Biochemist: The target is a bacterial cyclic nucleotide-binding domain-containing protein: MFNEINILRAMPIFKNIEIGKLEKIFNLLHLVKIKKGDVLIKEDEIAREFYILLSGQYKISFKNGKHITLDKKGDFIGWATIIAAPKYLGTGIALTDGDAFKLTRQDFMDLLISDSEIGNQIMANGSELTAKHL

The starting minibinder is: SSSSSSSSSSGSSSAERLKRLISQAIWAFPIIIINILHYIKYKKEYDETDDDDDKEEIEEILRDLKRFLPFQIKNFISLLKKIIEIILN

The two are predicted to dock like this:
Amino acid sequence: MFNEINILRAMPIFKNIEIGKLEKIFNLLHLVKIKKGDVLIKEDEIAREFYILLSGQYKISFKNGKHITLDKKGDFIGWATIIAAPKYLGTGIALTDGDAFKLTRQDFMDLLISDSEIGNQIMANGSELTAKHL
Amino acid sequence: SSSSSSSSSSGSSSAERLKRLISQAIWAFPIIIINILHYIKYKKEYDETDDDDDKEEIEEILRDLKRFLPFQIKNFISLLKKIIEIILN
């Protein structure tokens, strides 16, 4: 738990959130094992799940032909849909085996709405990230 | 963006706090507009779609937006109130 909380604390979307509040976010996470070739998110599907990467390498491809590779512990797949989009903007595929935390959109939204200290901080963080990384 | 690193709270000068809050508000507003536009788009698609399965999928999106938009607007108003309090201070 303490090591996992430090992963969350280092993520840009979760910056400036107290450790007790980060525990609430952590309690929503489910550890999953990912196999090479797994499709984690698919462009134009309703965004129901998000992933916080613990290990492995992943490629996110977009309609415009751009792609990015995610390989850092704490990289967050799908986060843009929390703030600004109801459907995934890209397709995420595992290039290797790996581990990740899975988070459902509904659980996360429930928390943001019910705990305004978390919610307001996530909105601030997400607004900034959306402007910078689209 | 590196500008959000200045979001550390209380104990900061009034000018630094004000700059941070204004930056947050500037970015929060377009996101609200984008989500209102999404709502309008999907409401139109709902009305134009005859397939029941497609309607249910769009309805899920609309419920999600109806739930989250009031929260986003409340957050934005809270930012404006904090900004006004500093200015009137």

Where do they meet?

Structural biologist: Two binder helices cover a largely hydrophobic target surface that includes Ile83, Met109, Leu112, Ile113 and Met123. Nearby are the target's Pro86–Lys87 loop and its charged Arg48, Arg105 and Asp110. Every structure and outcome here is a prediction, with no affinity measured. Each trial alters the parent, meaning the best design so far.

Biochemist: Should I expect Arg67 to Trp, in the binder's second helix, to leave binding intact or change it?

Structural biologist: Change it, much for the worse, by prediction. Arg67 forms a salt bridge with target Asp110 and rests against target Ile113. The variant has no reliable placement, so I can only infer that a rigid, neutral ring is a poor replacement for that flexible positive charge.

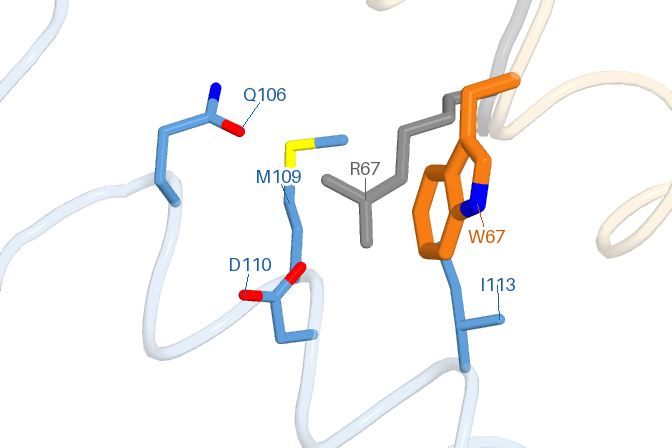
Arg67 to Trp, overlaid on the parent's pose near target Asp110 and Ile113, with the old side chain gray, the new one orange and target residues blue. Dashes in these pictures mark polar contacts in a single prediction; the description keeps to bonds found in a majority of the models.

Biochemist: I'm tempted to drop Phe68 to Tyr with Phe71 to Leu from the panel. Would I miss a better binder?

Structural biologist: No, predicted binding declines. Both second-helix rings lie on the target's hydrophobic patch. Tyr68 gains a hydrogen bond to the backbone of target Ile82 but leaves Leu112 and Ile113, while Leu71 keeps only target Leu112. Poorer coverage may be the cause, though this trial cannot separate the substitutions.

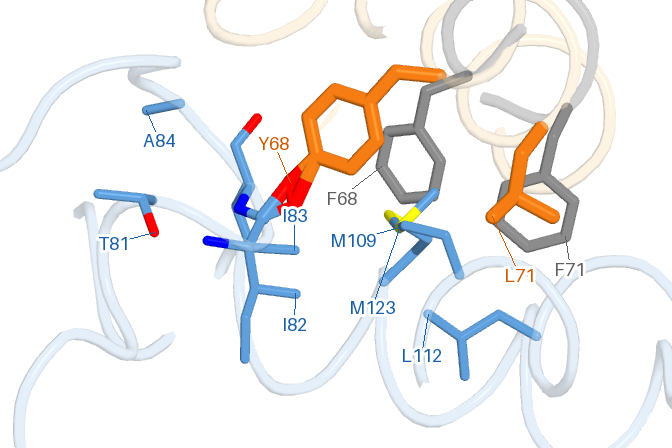
Phe68 to Tyr and Phe71 to Leu, near target Ile82, Met109, Leu112 and Met123.

Biochemist: Compare the parent with a variant carrying Glu60 to Lys and Arg67 to Asn. Which binds more tightly?

Structural biologist: The parent, as modelled. Its second helix pairs Glu60 with target Arg48 and Arg67 with target Asp110. Reversing one charge and removing the other would forfeit both salt bridges, but the variant's position is too uncertain to read contacts from.

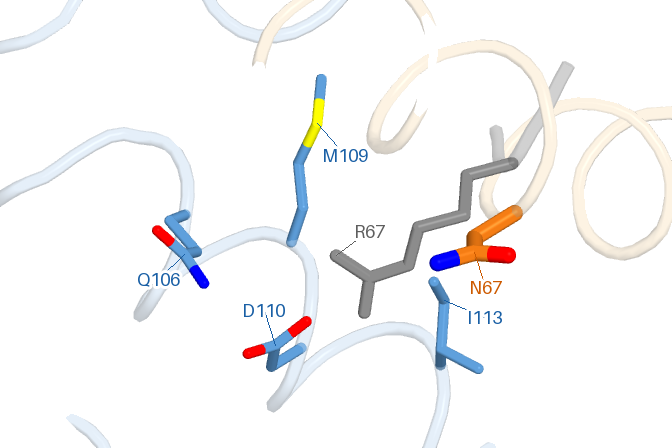
Arg67 to Asn, near target Gln106, Met109, Asp110 and Ile113.

Biochemist: Assess whether Tyr42 to Arg, in the first helix, damages binding.

Structural biologist: It does; predicted binding suffers badly. Tyr42 lies against target Pro86 and Lys87, and the variant finds no dependable docking arrangement. Aromatic faces suit proline rings, whereas arginine would bring positive charge near a lysine.

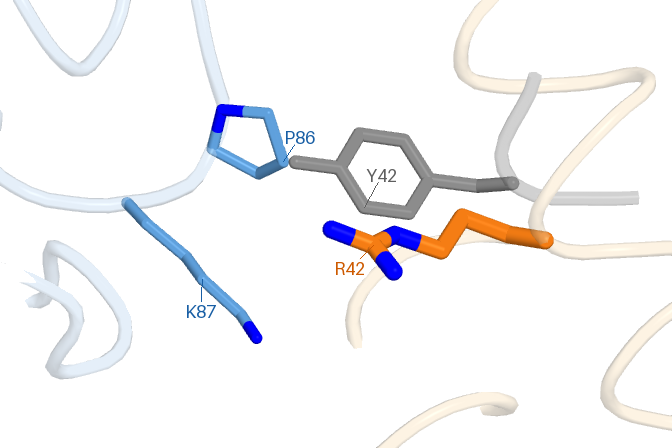
Tyr42 to Arg, beside target Pro86 and Lys87.

Biochemist: Would an uncharged replacement, Tyr42 to Val, preserve binding or change it?

Structural biologist: The prediction is much worse, again without a trustworthy pose. Charge therefore cannot be the whole story at this position. Valine is hydrophobic, but probably too short to cover the target loop as the ring does.

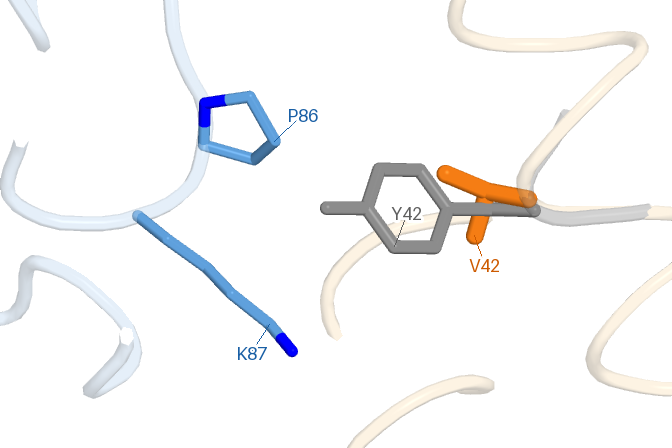
Tyr42 to Val, overlaid on the parent's pose beside target Pro86 and Lys87.

Biochemist: If I skip Tyr42 to Trp, do I miss a better binder?

Structural biologist: No, binding is expected to decline, though less than with arginine or valine. Trp42 keeps target Pro86 and Lys87 and adds Ile46, but binder Asn75 loses its hydrogen bond to target Asn120. I infer that an aromatic ring suits this loop and that tyrosine's size fits better.

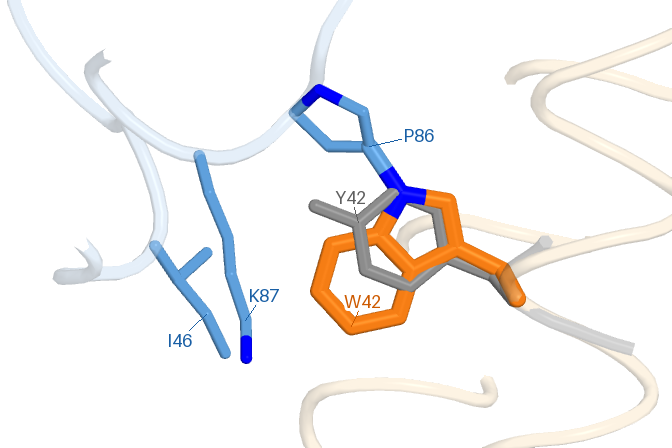
Tyr42 to Trp, with the parent overlaid on the new pose, near target Ile46, Pro86 and Lys87.

Biochemist: Which binds more tightly, the Gln24 to Gly variant or the parent?

Structural biologist: The parent is predicted to. Gln24, in the first helix, rests on target Ala124, while glycine only grazes target Ser127. Binder Phe68 also loses target Ile113, and the Asn75 hydrogen bond goes. Removing the side chain costs packing, and glycine may loosen the helix too.

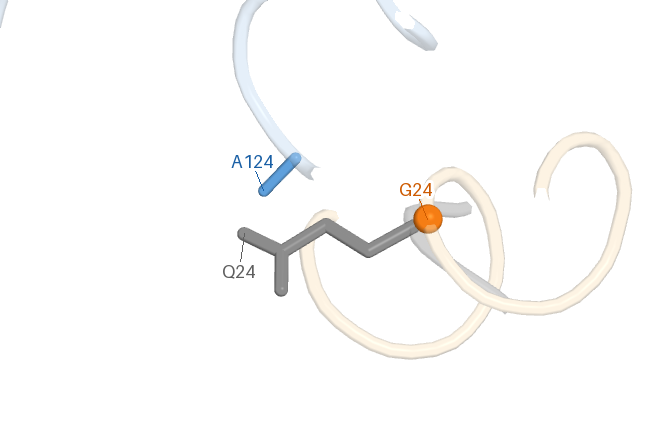
Gln24 to Gly, beside target Ala124.

Biochemist: Does Phe68 to Gln together with Phe71 to Trp damage binding?

Structural biologist: It does, in the model. Trp71 still covers much of the target's hydrophobic patch, trading Ile113 for Met109, but Gln68 merely brushes the surface, and the Asn75 hydrogen bond is lost again. A polar amide seems ill suited to that patch, although either substitution could be responsible.

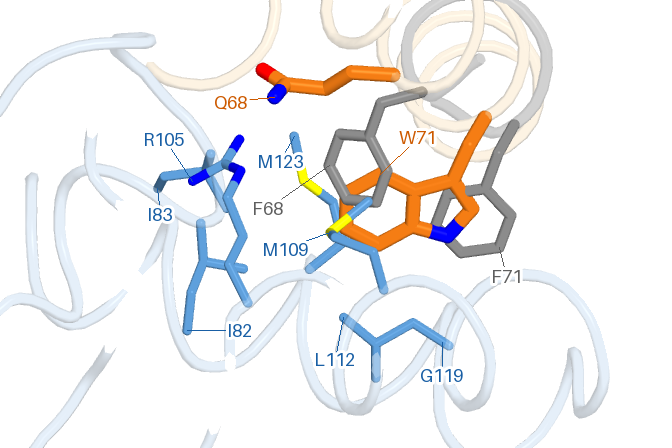
Phe68 to Gln and Phe71 to Trp, near target Ile83, Met109, Leu112 and Met123.

Biochemist: What should I expect from Ser3 to Leu: intact binding, or a change?

Structural biologist: Predicted binding stays about the same. This position is in the binder's N-terminal tail, where neither residue makes lasting contact with the target. Ser3 stays.

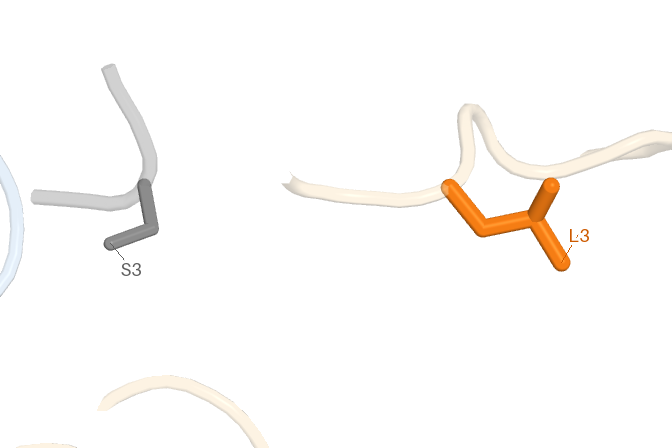
Ser3 to Leu, with the parent overlaid on the new pose and no target residue close enough to draw.

Biochemist: I'm tempted to drop Asn75 to Phe. Would that mean missing a better binder?

Structural biologist: Yes, keep it; it is predicted to bind better and becomes the parent. This second-helix position gives up its hydrogen bond to target Asn120, but the ring retains contact with Asn120 and Met123 and adds Ala124. Binder Gln24 also gains a hydrogen bond to target Glu128. The broader nonpolar contact plausibly outweighs the lost bond.

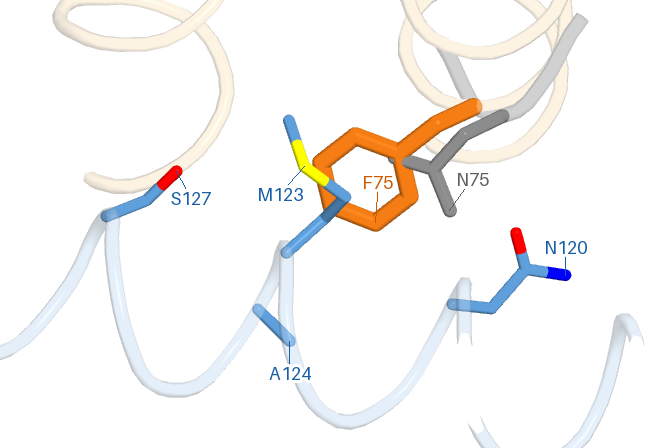
Asn75 to Phe, near target Asn120, Met123 and Ala124.

Biochemist: Compare Phe71 to Leu, alone, with this new parent. Which is tighter?

Structural biologist: The parent, by prediction. Phe71 now lies over target Gly119 and Met123, whereas leucine reaches only target Leu112. Binder Gln24 also loses target Ala124 and Glu128. Glycine leaves the target's helix backbone exposed, and a flat ring probably covers it better than a branched side chain.

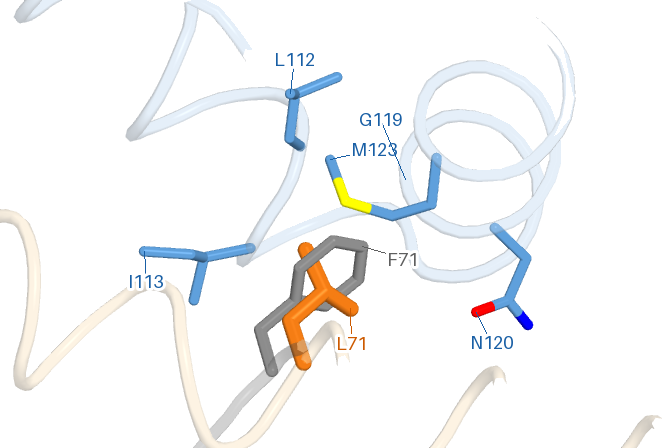
Phe71 to Leu, near target Leu112, Gly119 and Met123.

Biochemist: Assess whether Glu60 to Arg damages binding.

Structural biologist: It does; computed binding suffers. The salt bridge with target Arg48 gives way to two positive charges close together, and binder Asp64 loses a hydrogen bond to target Gln106. Swapping attraction for repulsion is the likely cause.

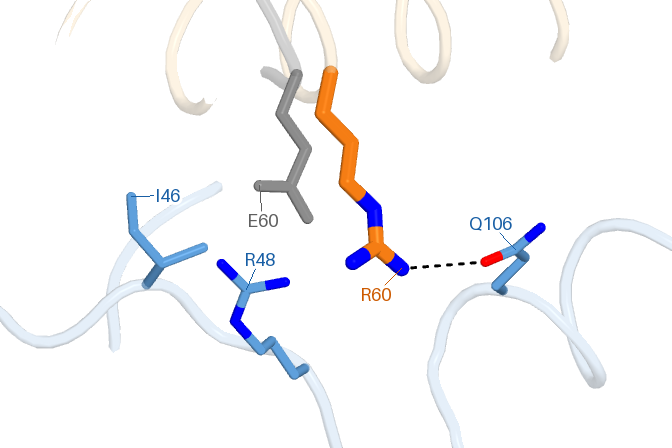
Glu60 to Arg, near target Ile46, Arg48 and Gln106.

Biochemist: Should Asn35 to Tyr, in the first helix, leave binding intact or change it?

Structural biologist: Leave it intact, as far as the model can tell. Asn35 hydrogen-bonds to the backbone of target Ile83; tyrosine instead leans on Ile83 and Ala84, and the bond from binder Asp64 to target Gln106 disappears. The gains and losses appear to cancel, and Asn35 stays.

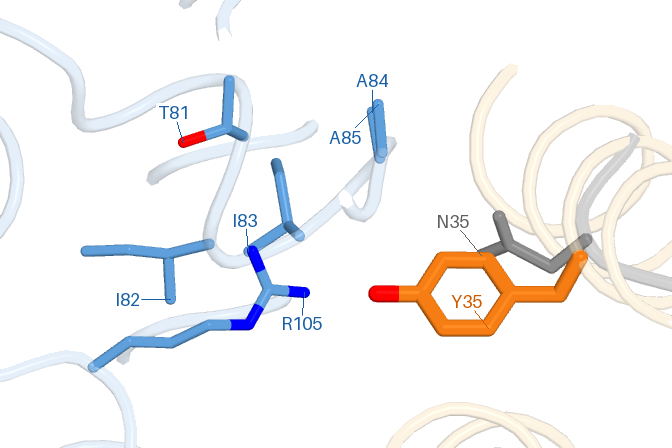
Asn35 to Tyr, near target Ile83 and Ala84.

Biochemist: Suppose I leave out Ser23 to Arg with Phe68 to Met. Am I missing a better binder?

Structural biologist: Yes, predicted binding improves, and both carry forward. The contacts don't explain it well. In the first helix, Ser23 hardly reaches target Ala131, and Arg23 has no persistent partner. Met68 keeps only target Met109 from the ring's contacts. Binder Arg67 gains Met109, but the first helix loses contacts, including the Asn35 hydrogen bond. Neither substitution can be credited separately.

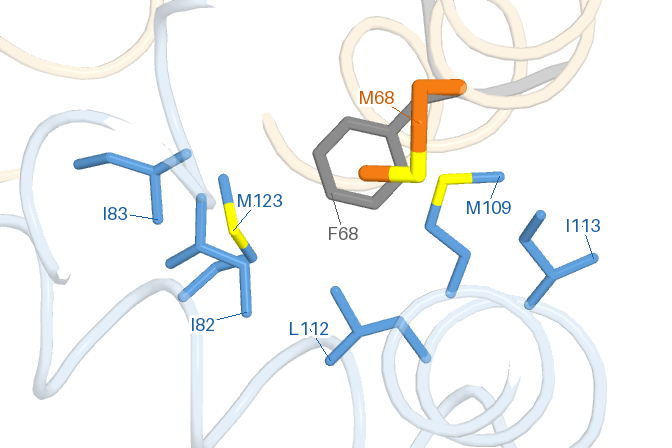
Phe68 to Met, near target Met109, Leu112, Ile113 and Met123.

Biochemist: Which holds the target more tightly, the His38 to Tyr variant or that parent?

Structural biologist: The variant is predicted to, so it becomes the parent. His38, a helical turn from Tyr42, touches target Pro86; tyrosine covers both Ala85 and Pro86. Binder Trp27 also gains target Trp79 and Ile83. The larger ring may seat the first helix more snugly against the target.

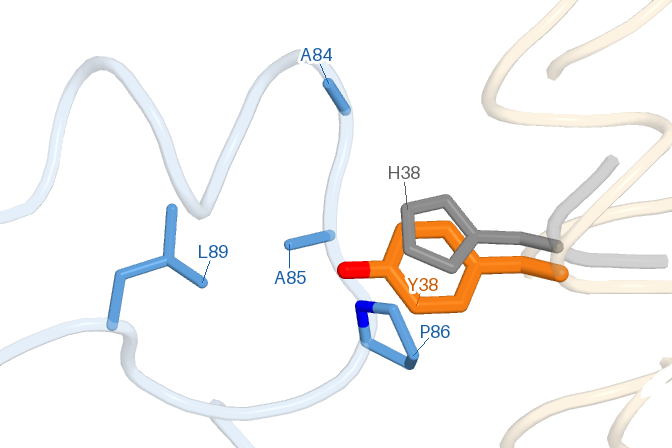
His38 to Tyr, near target Ala84, Ala85 and Pro86.

Biochemist: Is binding damaged by Phe71 to Leu combined with Ser78 to Lys?

Structural biologist: Yes, severely, in the prediction. Leu71 keeps target Gly119 and Met123 but loses Leu112. Further along the second helix, Lys78 only skims target Asn120, as serine does. The first helix rearranges its contacts: Gln24 leaves target Ala124, and Trp27 trades target Trp79 and Ile83 for Ala131 and Leu134. This trial alone cannot assign the blame.

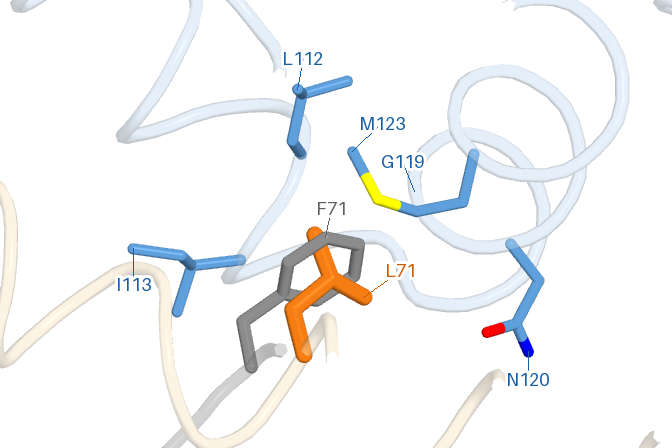
Phe71 to Leu, near target Leu112, Gly119, Asn120 and Met123.

Biochemist: Should I expect Phe71 to Leu by itself to leave this parent's binding intact?

Structural biologist: No, it is predicted to be far worse, so Lys78 isn't needed to explain the previous result. Leucine keeps target Leu112 but loses Gly119 and Met123, and binder Gln24 and Trp27 shed the same contacts as before. Apparently leucine cannot span the whole patch, and the effect spreads to the other helix.

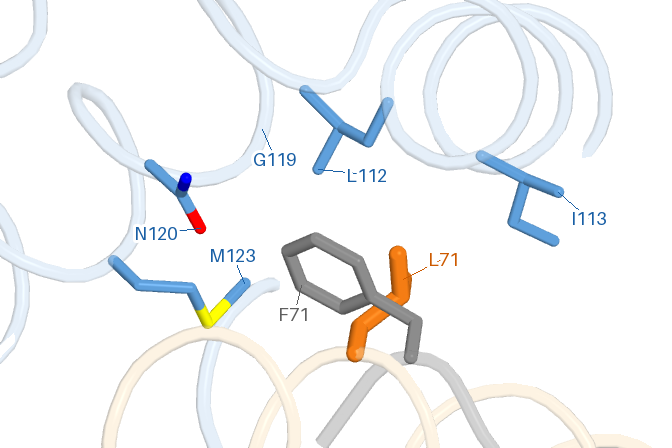
Phe71 to Leu as a single substitution, near target Leu112, Gly119 and Met123.

Biochemist: Would dropping Glu60 to Tyr cost me a better binder?

Structural biologist: No, modelled binding declines. Tyrosine lies against target Ile46 and Arg48 but cannot form the salt bridge. Binder Asp64 trades target Gln106 and Met109 for Arg105, and binder Trp27 loses target Trp79. Since a neutral residue falls short as well as a positive one, the negative charge itself probably matters.

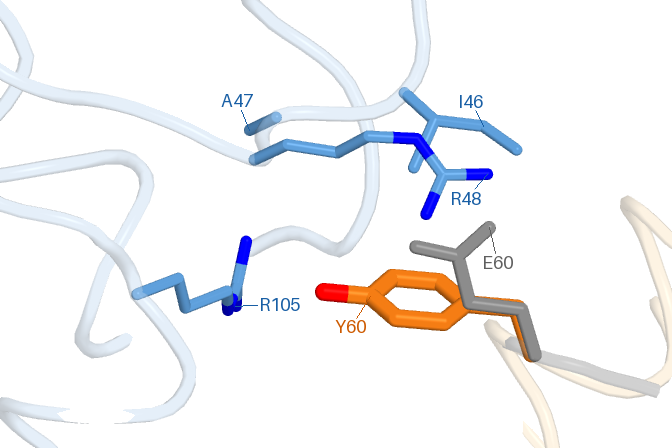
Glu60 to Tyr, near target Ile46, Arg48 and Arg105.

Biochemist: Which design is best overall?

Structural biologist: The one carrying Ser23 to Arg, His38 to Tyr, Phe68 to Met and Asn75 to Phe. It has a confidently modelled interface and is predicted to bind far better than the start.

Its sequence is: SSSSSSSSSSGSSSAERLKRLIRQAIWAFPIIIINILYYIKYKKEYDETDDDDDKEEIEEILRDLKRMLPFQIKFFISLLKKIIEIILN

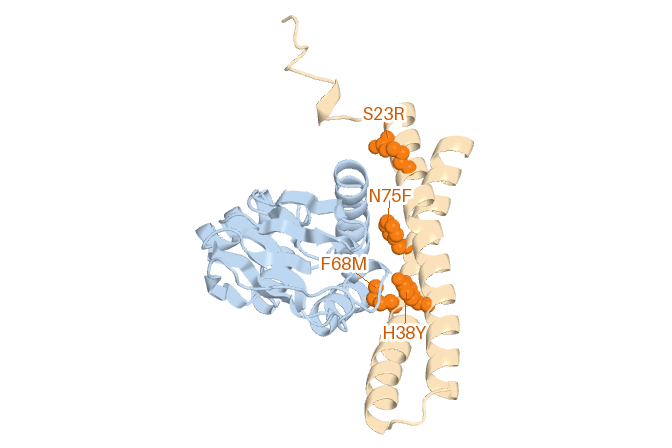
The final complex, with the target pale blue, the binder pale orange and side chains that differ from the start as orange spheres.

Biochemist: So what does this target want from a binder?

Structural biologist: The predictions favor aromatic rings in two places: binder Tyr38 and Tyr42 on the target loop around Pro86, and binder Phe71 and Phe75 on the surface around target Gly119 and Met123. They also favor complementary charges, with Glu60 facing target Arg48 and Arg67 facing target Asp110, and keeping Gln24 against target Ala124.

Met68 fits beside target Met109, though its benefit is inseparable from that of Arg23. Binder Trp27 makes broad contact and Gln72 hydrogen-bonds to the backbone of target Ile83, but neither is varied here. Binder positions 3 and 35 tolerate the substitutions tried.

The predictions argue against leucine at binder position 71, glycine at 24, replacing Tyr42 with arginine, valine or tryptophan, and giving up either salt bridge, even for a large ring.